Client: The target is an AMIN-like domain-containing protein: MTPQRVPLLASLVVLLAAACTTTDHDGATSAPSTAPAPSATAASTPSPTAVPTTAPAPTSPAPTTGRPPAASDWRVTYGWAVPTAPARVSHAVRVPVTPAPGEPLPVLVDIRIGDHPSEGWTRVTFAFRGPTPGYQVALVDRVDSDGSGDPIDLPGNAYLSVRFDPAQGHLTSGRISFTAPARAVDLPTLRGWAPAGDFEGHLGFGLGLRTTGTPLPVRLGESTRPDGLHVVSVDVRRG

The starting minibinder is: DFYREIFGGFMGPDEIEYYRKLLERYPNGDEAAILAEVAGNPRRTRRLRSFLRRYRERRARYLARRARR

Predicted complex (target, then binder):
Amino acid sequence: MTPQRVPLLASLVVLLAAACTTTDHDGATSAPSTAPAPSATAASTPSPTAVPTTAPAPTSPAPTTGRPPAASDWRVTYGWAVPTAPARVSHAVRVPVTPAPGEPLPVLVDIRIGDHPSEGWTRVTFAFRGPTPGYQVALVDRVDSDGSGDPIDLPGNAYLSVRFDPAQGHLTSGRISFTAPARAVDLPTLRGWAPAGDFEGHLGFGLGLRTTGTPLPVRLGESTRPDGLHVVSVDVRRG
Amino acid sequence: DFYREIFGGFMGPDEIEYYRKLLERYPNGDEAAILAEVAGNPRRTRRLRSFLRRYRERRARYLARRARR
């Protein structure tokens, strides 16, 4: 046992102020806003003798500049069901003994939230560089951080724990690896999300839901985006 | 940053900040005192033991690299 007395580690320094300023939106990916511009016009003339036929669909006709193609290989891996017992989906992920350059585990790079009210559900997606990790989703009374063990603060009255293993949400520098929407989500059922630990290859999140007392079913699925990212989807029924 | 060099490969920034603050409360590295702070919470105790083992291991490597420059 060699006690290290050299206080090279007295780097108690300064770190206080850094937290707030650099949560840059990495604007490297332009925010994928909603549809860029509505194009036009169904030409419904109010009572002409002939109805003019308007060719293009108004919103985004054929050429989609900068829009990725739809994921064509989406498949269901669980549900629709209420995960009072954890819904588990396993993937064998080989972790090299000697890490290659870059991050050694599947790396989360993107969280997106999409509302589908006409279909009755809201989707949260987690996109990974590297292979799809194993994951589980469970309905829980409280989501705790895997790192500290402290309960995380989530809005709503029902909670989903979403965990990926093995995965990481950080770069080797210790910086966050992913972009994500605001944590407060003002949708009728999905109220918010929060990180729930990123520790030793366990990557967790909590989803806060509002229900009217009946637990809401979830559906899980997977796809691969055209840019090669592997996506895990968590769909929550709108309640 | 020392903590990011030690921990950045296996934990995220929120976890780094939590453990930095914990270690600063116990600058002499009294592991028994640190473990006693979380007594009664088995999840925290398990995580803290895992953290302390990796911290000691990685700190030793970091100091060895820095001491020879």
């Amino acid at each position: 046992m060699t006690p290290q007395r050299v206080p090279l580690l007295a780097s108690l320094v300064v770190l206080l102020a850094a937290a707030c300023t650099t949560t840059d939106h990495d604007g490297a990916t332009s925010a994928p806003s909603t549809a860029p511009a509505p194009s036009a016009t169904a030409a419904s003339t109010p009572s002409p003798t002939a109805v003019p036929t308007t060719a293009p669909a108004p919103t985004s006709p054929a050429p989609t500049t900068g829009r990725p193609p739809a994921a064509s290989d989406w498949r269901v891996t669980y549900g629709w069901a209420v995960p009072t017992a954890p819904a588990r989906v396993s993937h064998a992920v080989r972790v090299p003994v000697t890490p290659a350059p870059g991050e050694p585990l599947p790396v989360l790079v993107d969280i997106r939230i999409g509302d589908h009210p006409s279909e009755g559900w809201t989707r949260v997606t987690f996109a990974f560089r590297g292979p799809t990790p194993g994951y589980q989703v469970a309905l829980v009374d409280r989501v705790d951080s895997d790192g500290s063990g402290d309960p995380i603060d989530l809005p709503g009255n029902a909670y989903l724990s979403v965990r990926f293993d093995p995965a990481q949400g950080h770069l080797t520098s210790g910086r966050i690896s992913f972009t994500a929407p605001a944590r407060a989500v003002d949708l009728p059922t999905l109220r918010g999300w929060a990180p729930a630990g990123d520790f030793e290859g366990h990557l967790g999140f909590g989803l806060g839901l509002r229900t009217t007392g009946t637990p809401l079913p979830v559906r899980l699925g997977e796809s691969t985006r055209p840019d090669g990212l592997h996506v895990v989807s968590v769909d929550v029924r709108r309640g | 940053d020392f903590y990011r060099e030690i921990f950045g490969g296996f934990m995220g920034p929120d976890e780094i900040e939590y453990y930095r603050k914990l270690l600063e409360r116990y600058p002499n590295g009294d592991e028994a005192a640190i473990l006693a702070e979380v007594a009664g919470n088995p999840r925290r105790t398990r995580r803290l033991r895992s953290f302390l083992r990796r911290y000691r291991e990685r700190r030793a490597r970091y100091l060895a690299r820095r001491a020879r420059r």

Consultant: All the structures and binding outcomes we discuss are computed, not measured.

Client: Does D14L+E15D in the binder weaken binding?

Consultant: No, it is predicted to strengthen it. Both changes lie in helix 2. Where D14 only grazes the target's P195, L14 rests against the target's A196, a plausible nonpolar partner. The shorter D15 gives up E15's packing against target G197 and D198 but keeps the hydrogen bond to the D198 backbone. The binder also sits differently, and neither change can take sole credit. This mutant becomes the baseline.

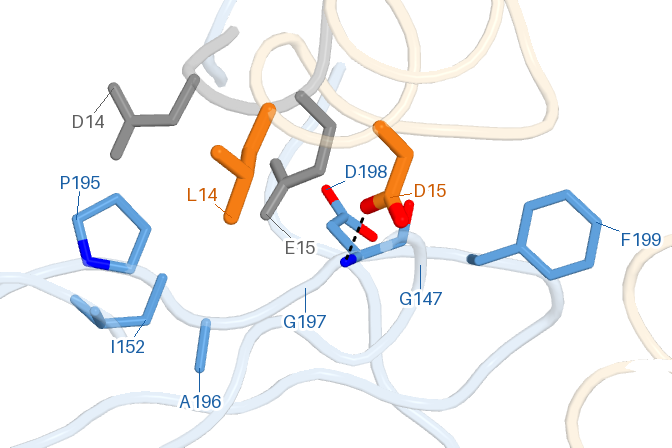
D14L+E15D near target P195 through F199, with old side chains gray, new ones orange and target residues blue. Throughout, dashed lines are the polar contacts of just the one model drawn; only those that persist from model to model count as bonds in the text.

Client: Is Y18S+E24K+R66I harmful or helpful?

Consultant: Neither, apparently: predicted binding is about the same, so the baseline stays. In a different pose, serine at position 18 of helix 2 still meets target G147 and S148, suggesting that this loop does not require an aromatic ring. K24 loses a faint contact with target L8, and position 66 has no lasting contact either way.

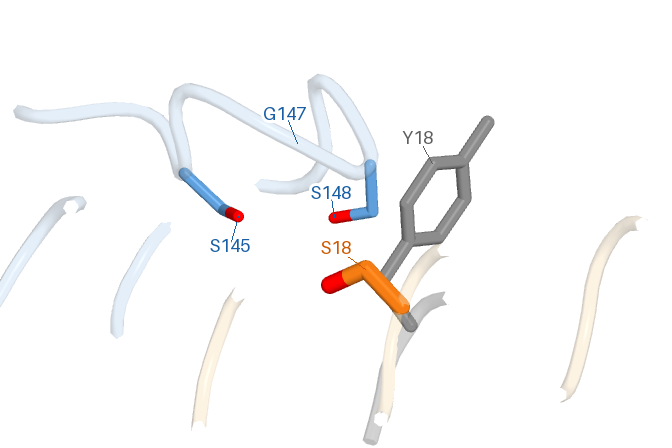
Y18S beside target S145, G147 and S148.

Client: How would L23Y+S50A change the binder's engagement with the target?

Consultant: It is predicted to weaken engagement greatly, leaving no reliable placement for the binder. S50 in helix 4 hydrogen-bonds to target E200 in the baseline, and alanine lacks the hydroxyl for that. This may explain the loss, although a bulkier residue at position 23, which has no steady target contact, could also disturb the fold.

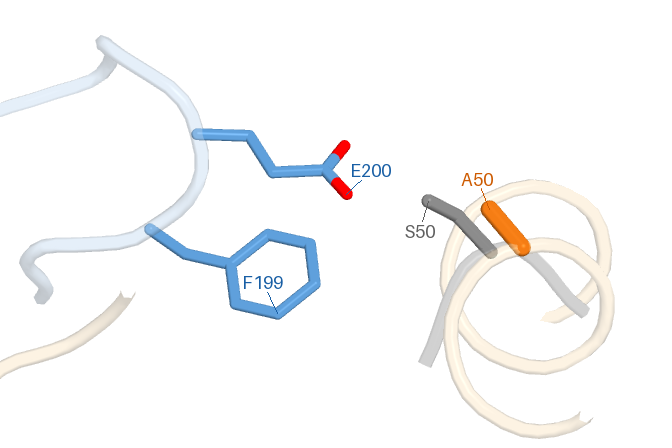
S50A overlaid on the baseline pose, near target F199 and E200.

Client: Does M11I+D15E weaken binding?

Consultant: Yes, severely in the prediction, and no dependable bound arrangement emerges. The binder's loop residue M11 normally lies against target F199, while D15 bonds to the target's D198 backbone. Isoleucine branches close to the main chain and glutamate adds length, so either could upset the fit along this strand.

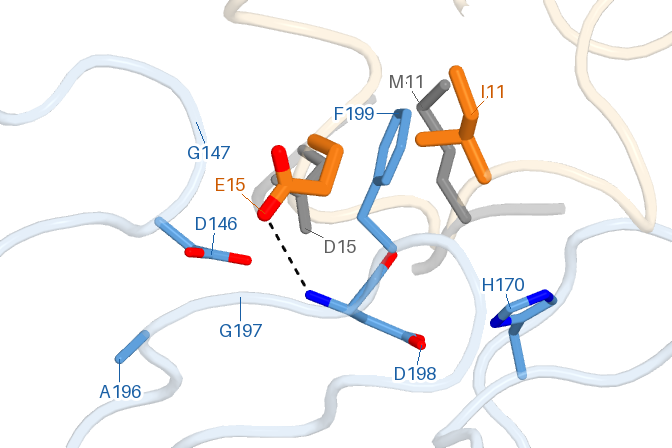
M11I+D15E with target H170, G197, D198 and F199.

Client: Is F2Y+E24Y+R44M harmful or helpful?

Consultant: Very harmful, apparently, with no trustworthy complex predicted. In the baseline, R44 of helix 4 lies against target S148 and hydrogen-bonds to the backbone there and at G147. Methionine's side chain cannot donate those bonds. That is a likely cause, but F2 contacts target V6 and E24 skims target L8, so those changes may contribute.

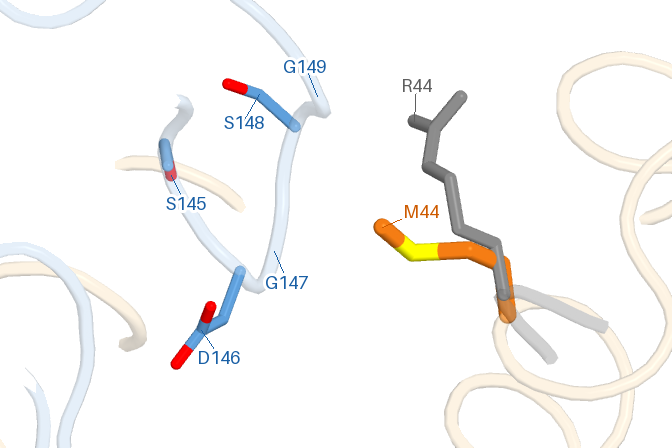
R44M overlaid on the baseline pose, beside target S145 through G149.

Client: How would R59Y+R68A change engagement?

Consultant: It leaves predicted engagement about unchanged, although the binder sits differently. Neither helix 4 position holds a steady target contact before or after, so these arginines appear dispensable here. The mutant is not carried forward.

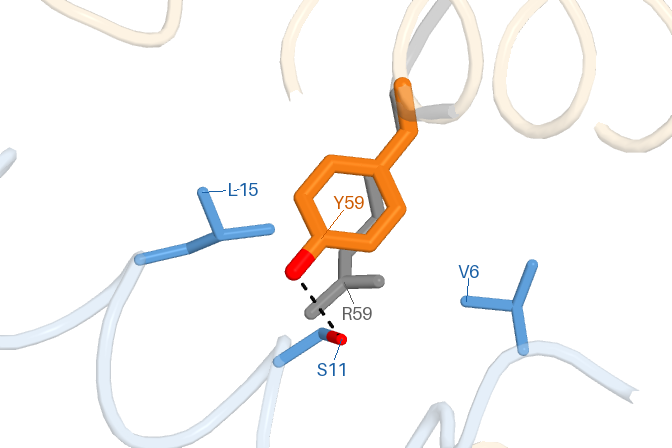
R59Y near target V6, S11 and L15, with the old binder overlaid on the new pose.

Client: Does R25K+N41S weaken binding?

Consultant: No, modelled binding strengthens, and this becomes the baseline. Position 25 in helix 2 and position 41 in a loop make no persistent contact with the target in either version. The pose differs, but their contacts do not explain the gain.

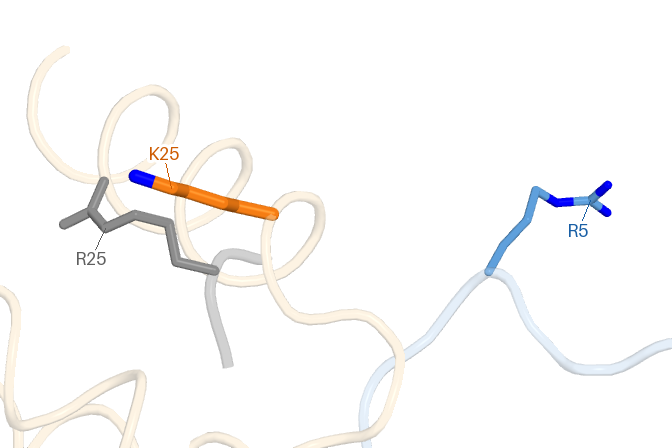
R25K with target R5.

Client: Is M11I+D15E+Y55F harmful or helpful?

Consultant: Very harmful, by the prediction, which cannot place the binder with confidence. In this baseline, M11 touches target F199 and makes a backbone hydrogen bond to target H170, while D15 still holds the target's D198 backbone. Y55 has no steady contact. M11I+D15E has now fared badly in two backgrounds, which casts suspicion on the pair without separating its members.

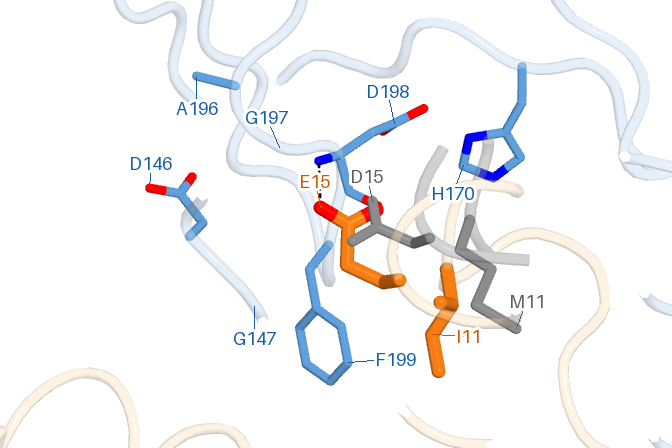
M11I+D15E alongside target H170 and A196 through F199.

Client: How would F10V+I16L change engagement?

Consultant: It weakens computed engagement. The binder's loop residue F10 covers target F199 and E200 and pairs its backbone with that of E200, whereas the smaller valine keeps only the F199 contact. L16 loses a marginal touch on target G174. As the pose shifts, the bond to target H170 passes from binder M11 to G9, and binder R44 stops nestling against target S148. New contacts from binder R47 to target G147 and binder R54 to target F199 seem not to compensate.

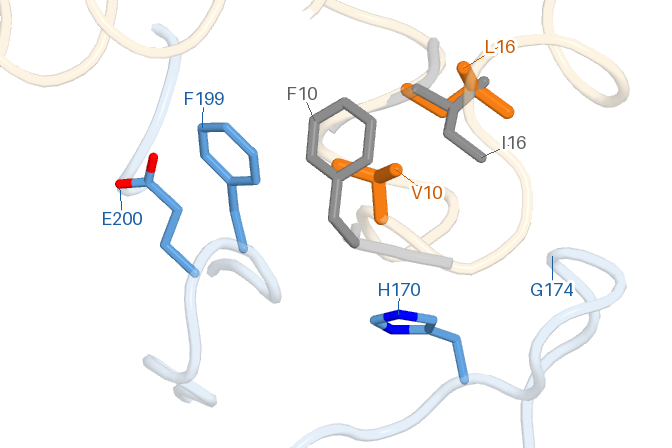
F10V+I16L near target H170, G174, F199 and E200.

Client: Does G9F+R54L weaken binding?

Consultant: Yes, it is expected to. G9 in the binder's loop shares a backbone hydrogen bond with target T172, which phenylalanine replaces with packing. In helix 4, R54L trades a salt bridge with target E200 for contact with target F199, and binder Y19 leaves F199 as the pose moves. The added nonpolar contact may not repay the lost polar bonds, though either change could be responsible.

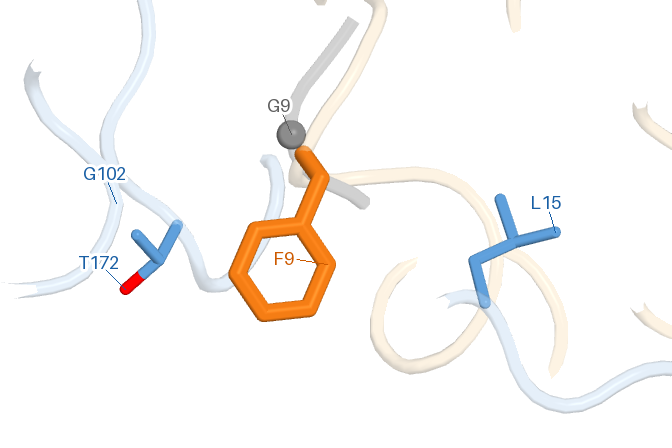
G9F near target L15, G102 and T172, with the old binder overlaid on the new pose.

Client: Is D15E+A60E harmful or helpful?

Consultant: Harmful, apparently, and by a wide predicted margin. E15 keeps the bond to the target's D198 backbone and adds packing there and at G197. However, the pose shifts, binder L14 leaves target A196, and binder R43 approaches the like-charged target R163. Position 60 makes no steady contact either way. The extra length at 15 is the likelier culprit, though it is not isolated.

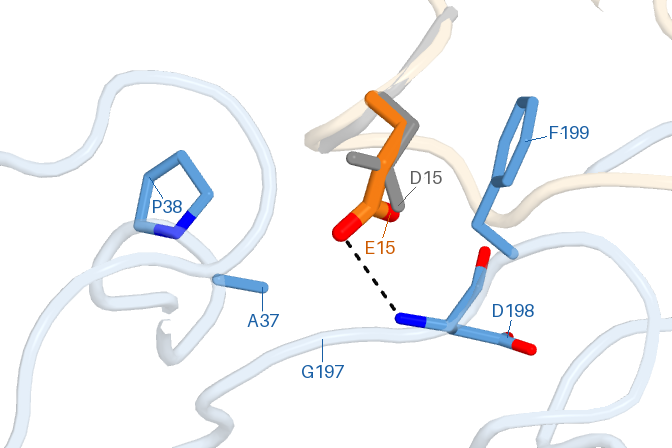
D15E near target G197, D198 and F199, with the old binder overlaid on the new pose.

Client: How would Y19W+Y55L change engagement?

Consultant: It sharply weakens predicted engagement, and the binder finds no convincing position. Y19 in helix 2 leans on target F199 in the baseline, and tryptophan may be too large for that space. Y55 has no stable target contact, but replacing it could alter the binder's own packing.

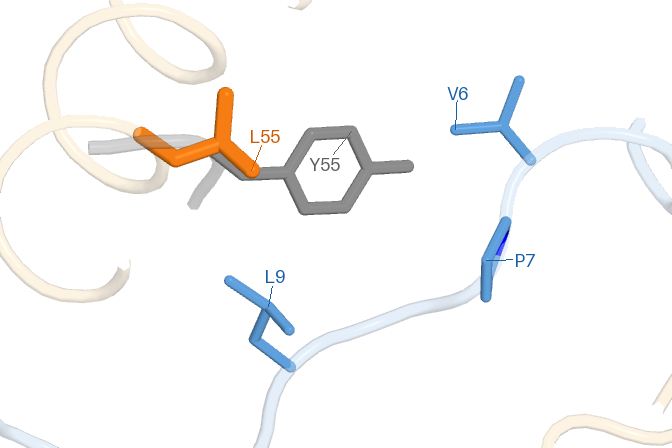
Y55L overlaid on the baseline pose, near target V6, P7 and L9.

Client: Does E31I+R59Q weaken binding?

Consultant: Yes, the computed loss is large. Position 31 in helix 3 has no steady contact before or after, and Q59 loses only a light brush with target V6 and P7. The pose moves, breaking binder M11's bond to target H170 and bringing binder R43 near target R163. Those effects may matter, but the changed residues' own contacts hardly explain the drop.

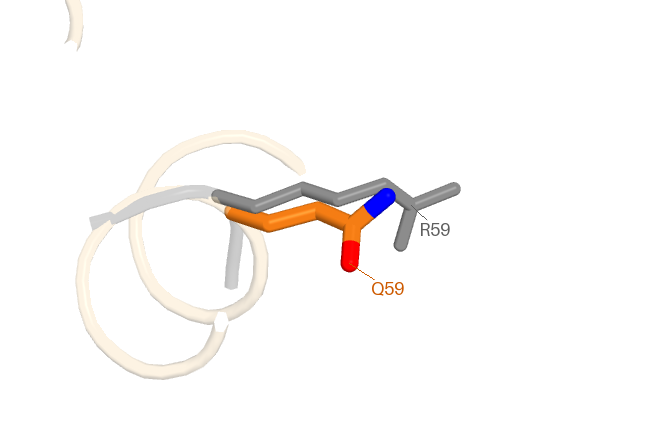
R59Q with the old binder overlaid on the new pose and no target residue close enough to draw.

Client: Is F10V+I16L+R54Q harmful or helpful?

Consultant: Helpful, according to the prediction, and it becomes the baseline. V10 again keeps only target F199, and L16 has no lasting contact. Q54 gives up the salt bridge and merely grazes target F199 and E200. In the shifted pose, binder G9 bonds to target H170, while binder R44 exchanges packing against target S148 for hydrogen bonds to the target backbone at S145 and D146.

Since F10V+I16L alone does worse against the same baseline, R54Q makes the difference in this background. Releasing the salt bridge perhaps lets helix 4 settle better against the target's loop.

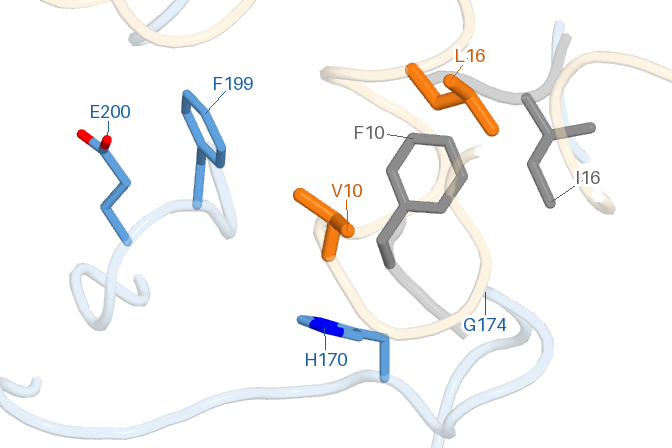
The F10V+I16L part of the mutant, with target H170, G174, F199 and E200.

Client: How would R47E+Q54D change engagement?

Consultant: It weakens modelled engagement drastically, with no credible bound pose. R47 in helix 4 lies against target D146 and F199 in the baseline, and Q54 is near target E200. The mutant puts two negative charges beside an already acidic surface, so repulsion is a reasonable inference.

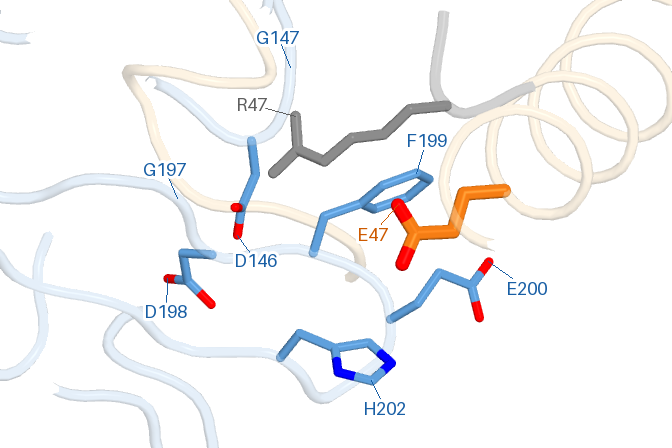
R47E among target D146, D198, F199 and E200.

Client: Does F2Q+Y18L+R47F weaken binding?

Consultant: Yes, predicted binding falls steeply, and the binder's placement becomes uncertain. Phenylalanine at 47 might suit target F199, but it removes a positive charge beside target D146. Y18 contacts target G147 and S148, though its tolerance of serine in an earlier mutant makes it a weaker suspect. F2 has no steady target contact in this baseline but may support the fold. The blame cannot be assigned to one change.

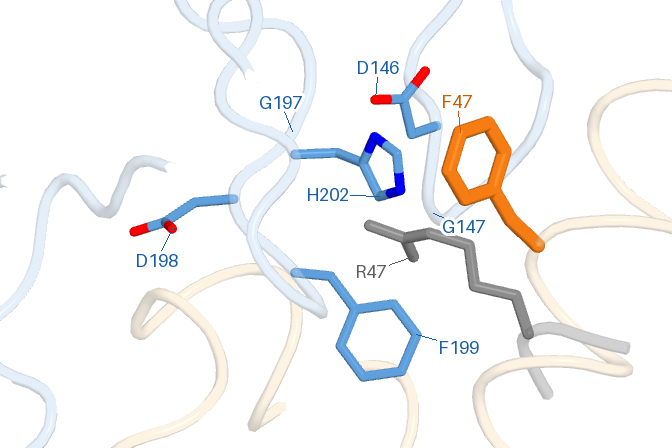
R47F near target D146, D198, F199 and H202.

Client: Which design comes out best?

Consultant: The one carrying D14L+E15D, R25K+N41S and F10V+I16L+R54Q. It is predicted to bind far better than the start, with a confidently modelled interface.

Its sequence is: DFYREIFGGVMGPLDLEYYRKLLEKYPNGDEAAILAEVAGSPRRTRRLRSFLRQYRERRARYLARRARR

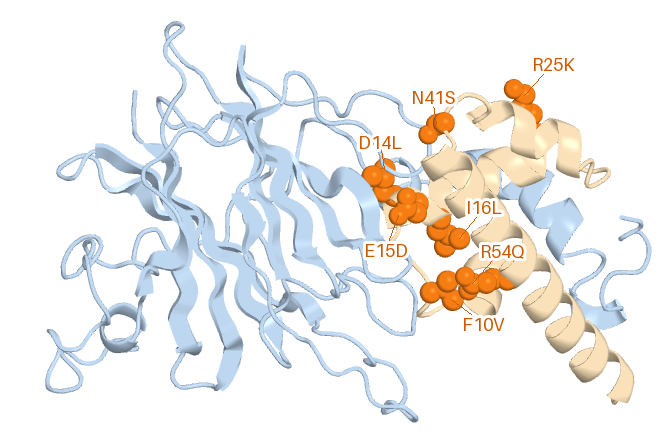
The whole final complex, with the target pale blue, the binder pale orange and side chains that differ from the start as orange spheres.

Client: What does this target want from a binder?

Consultant: The predictions favor nonpolar and aromatic side chains around target F199, supplied by binder V10, M11, Y19 and F51. Nearby, binder P13 meets target I176 and binder L14 meets target A196. They also favor a loop that bonds through its backbone, from binder G9 to target H170 and T172, and from binder G12 to target D198.

Among the binder's polar positions, they favor a short aspartate at 15 for the target's D198 backbone, a serine at 50 for target E200, and arginines at 44 and 47 along the target loop around D146. Binder position 18 seems to accept tyrosine or serine, and glutamine beats arginine at 54 when V10 and L16 are present.

They argue against lengthening binder residue 15, branching at 11, adding bulk at 9 or 19, removing the hydroxyl at 50, replacing the arginines at 44 and 47, or putting acids at 47 and 54. They also disfavor poses that bring binder R43 near target R163. Each warning comes from mutants with several changes, so it remains an inference about the individual position.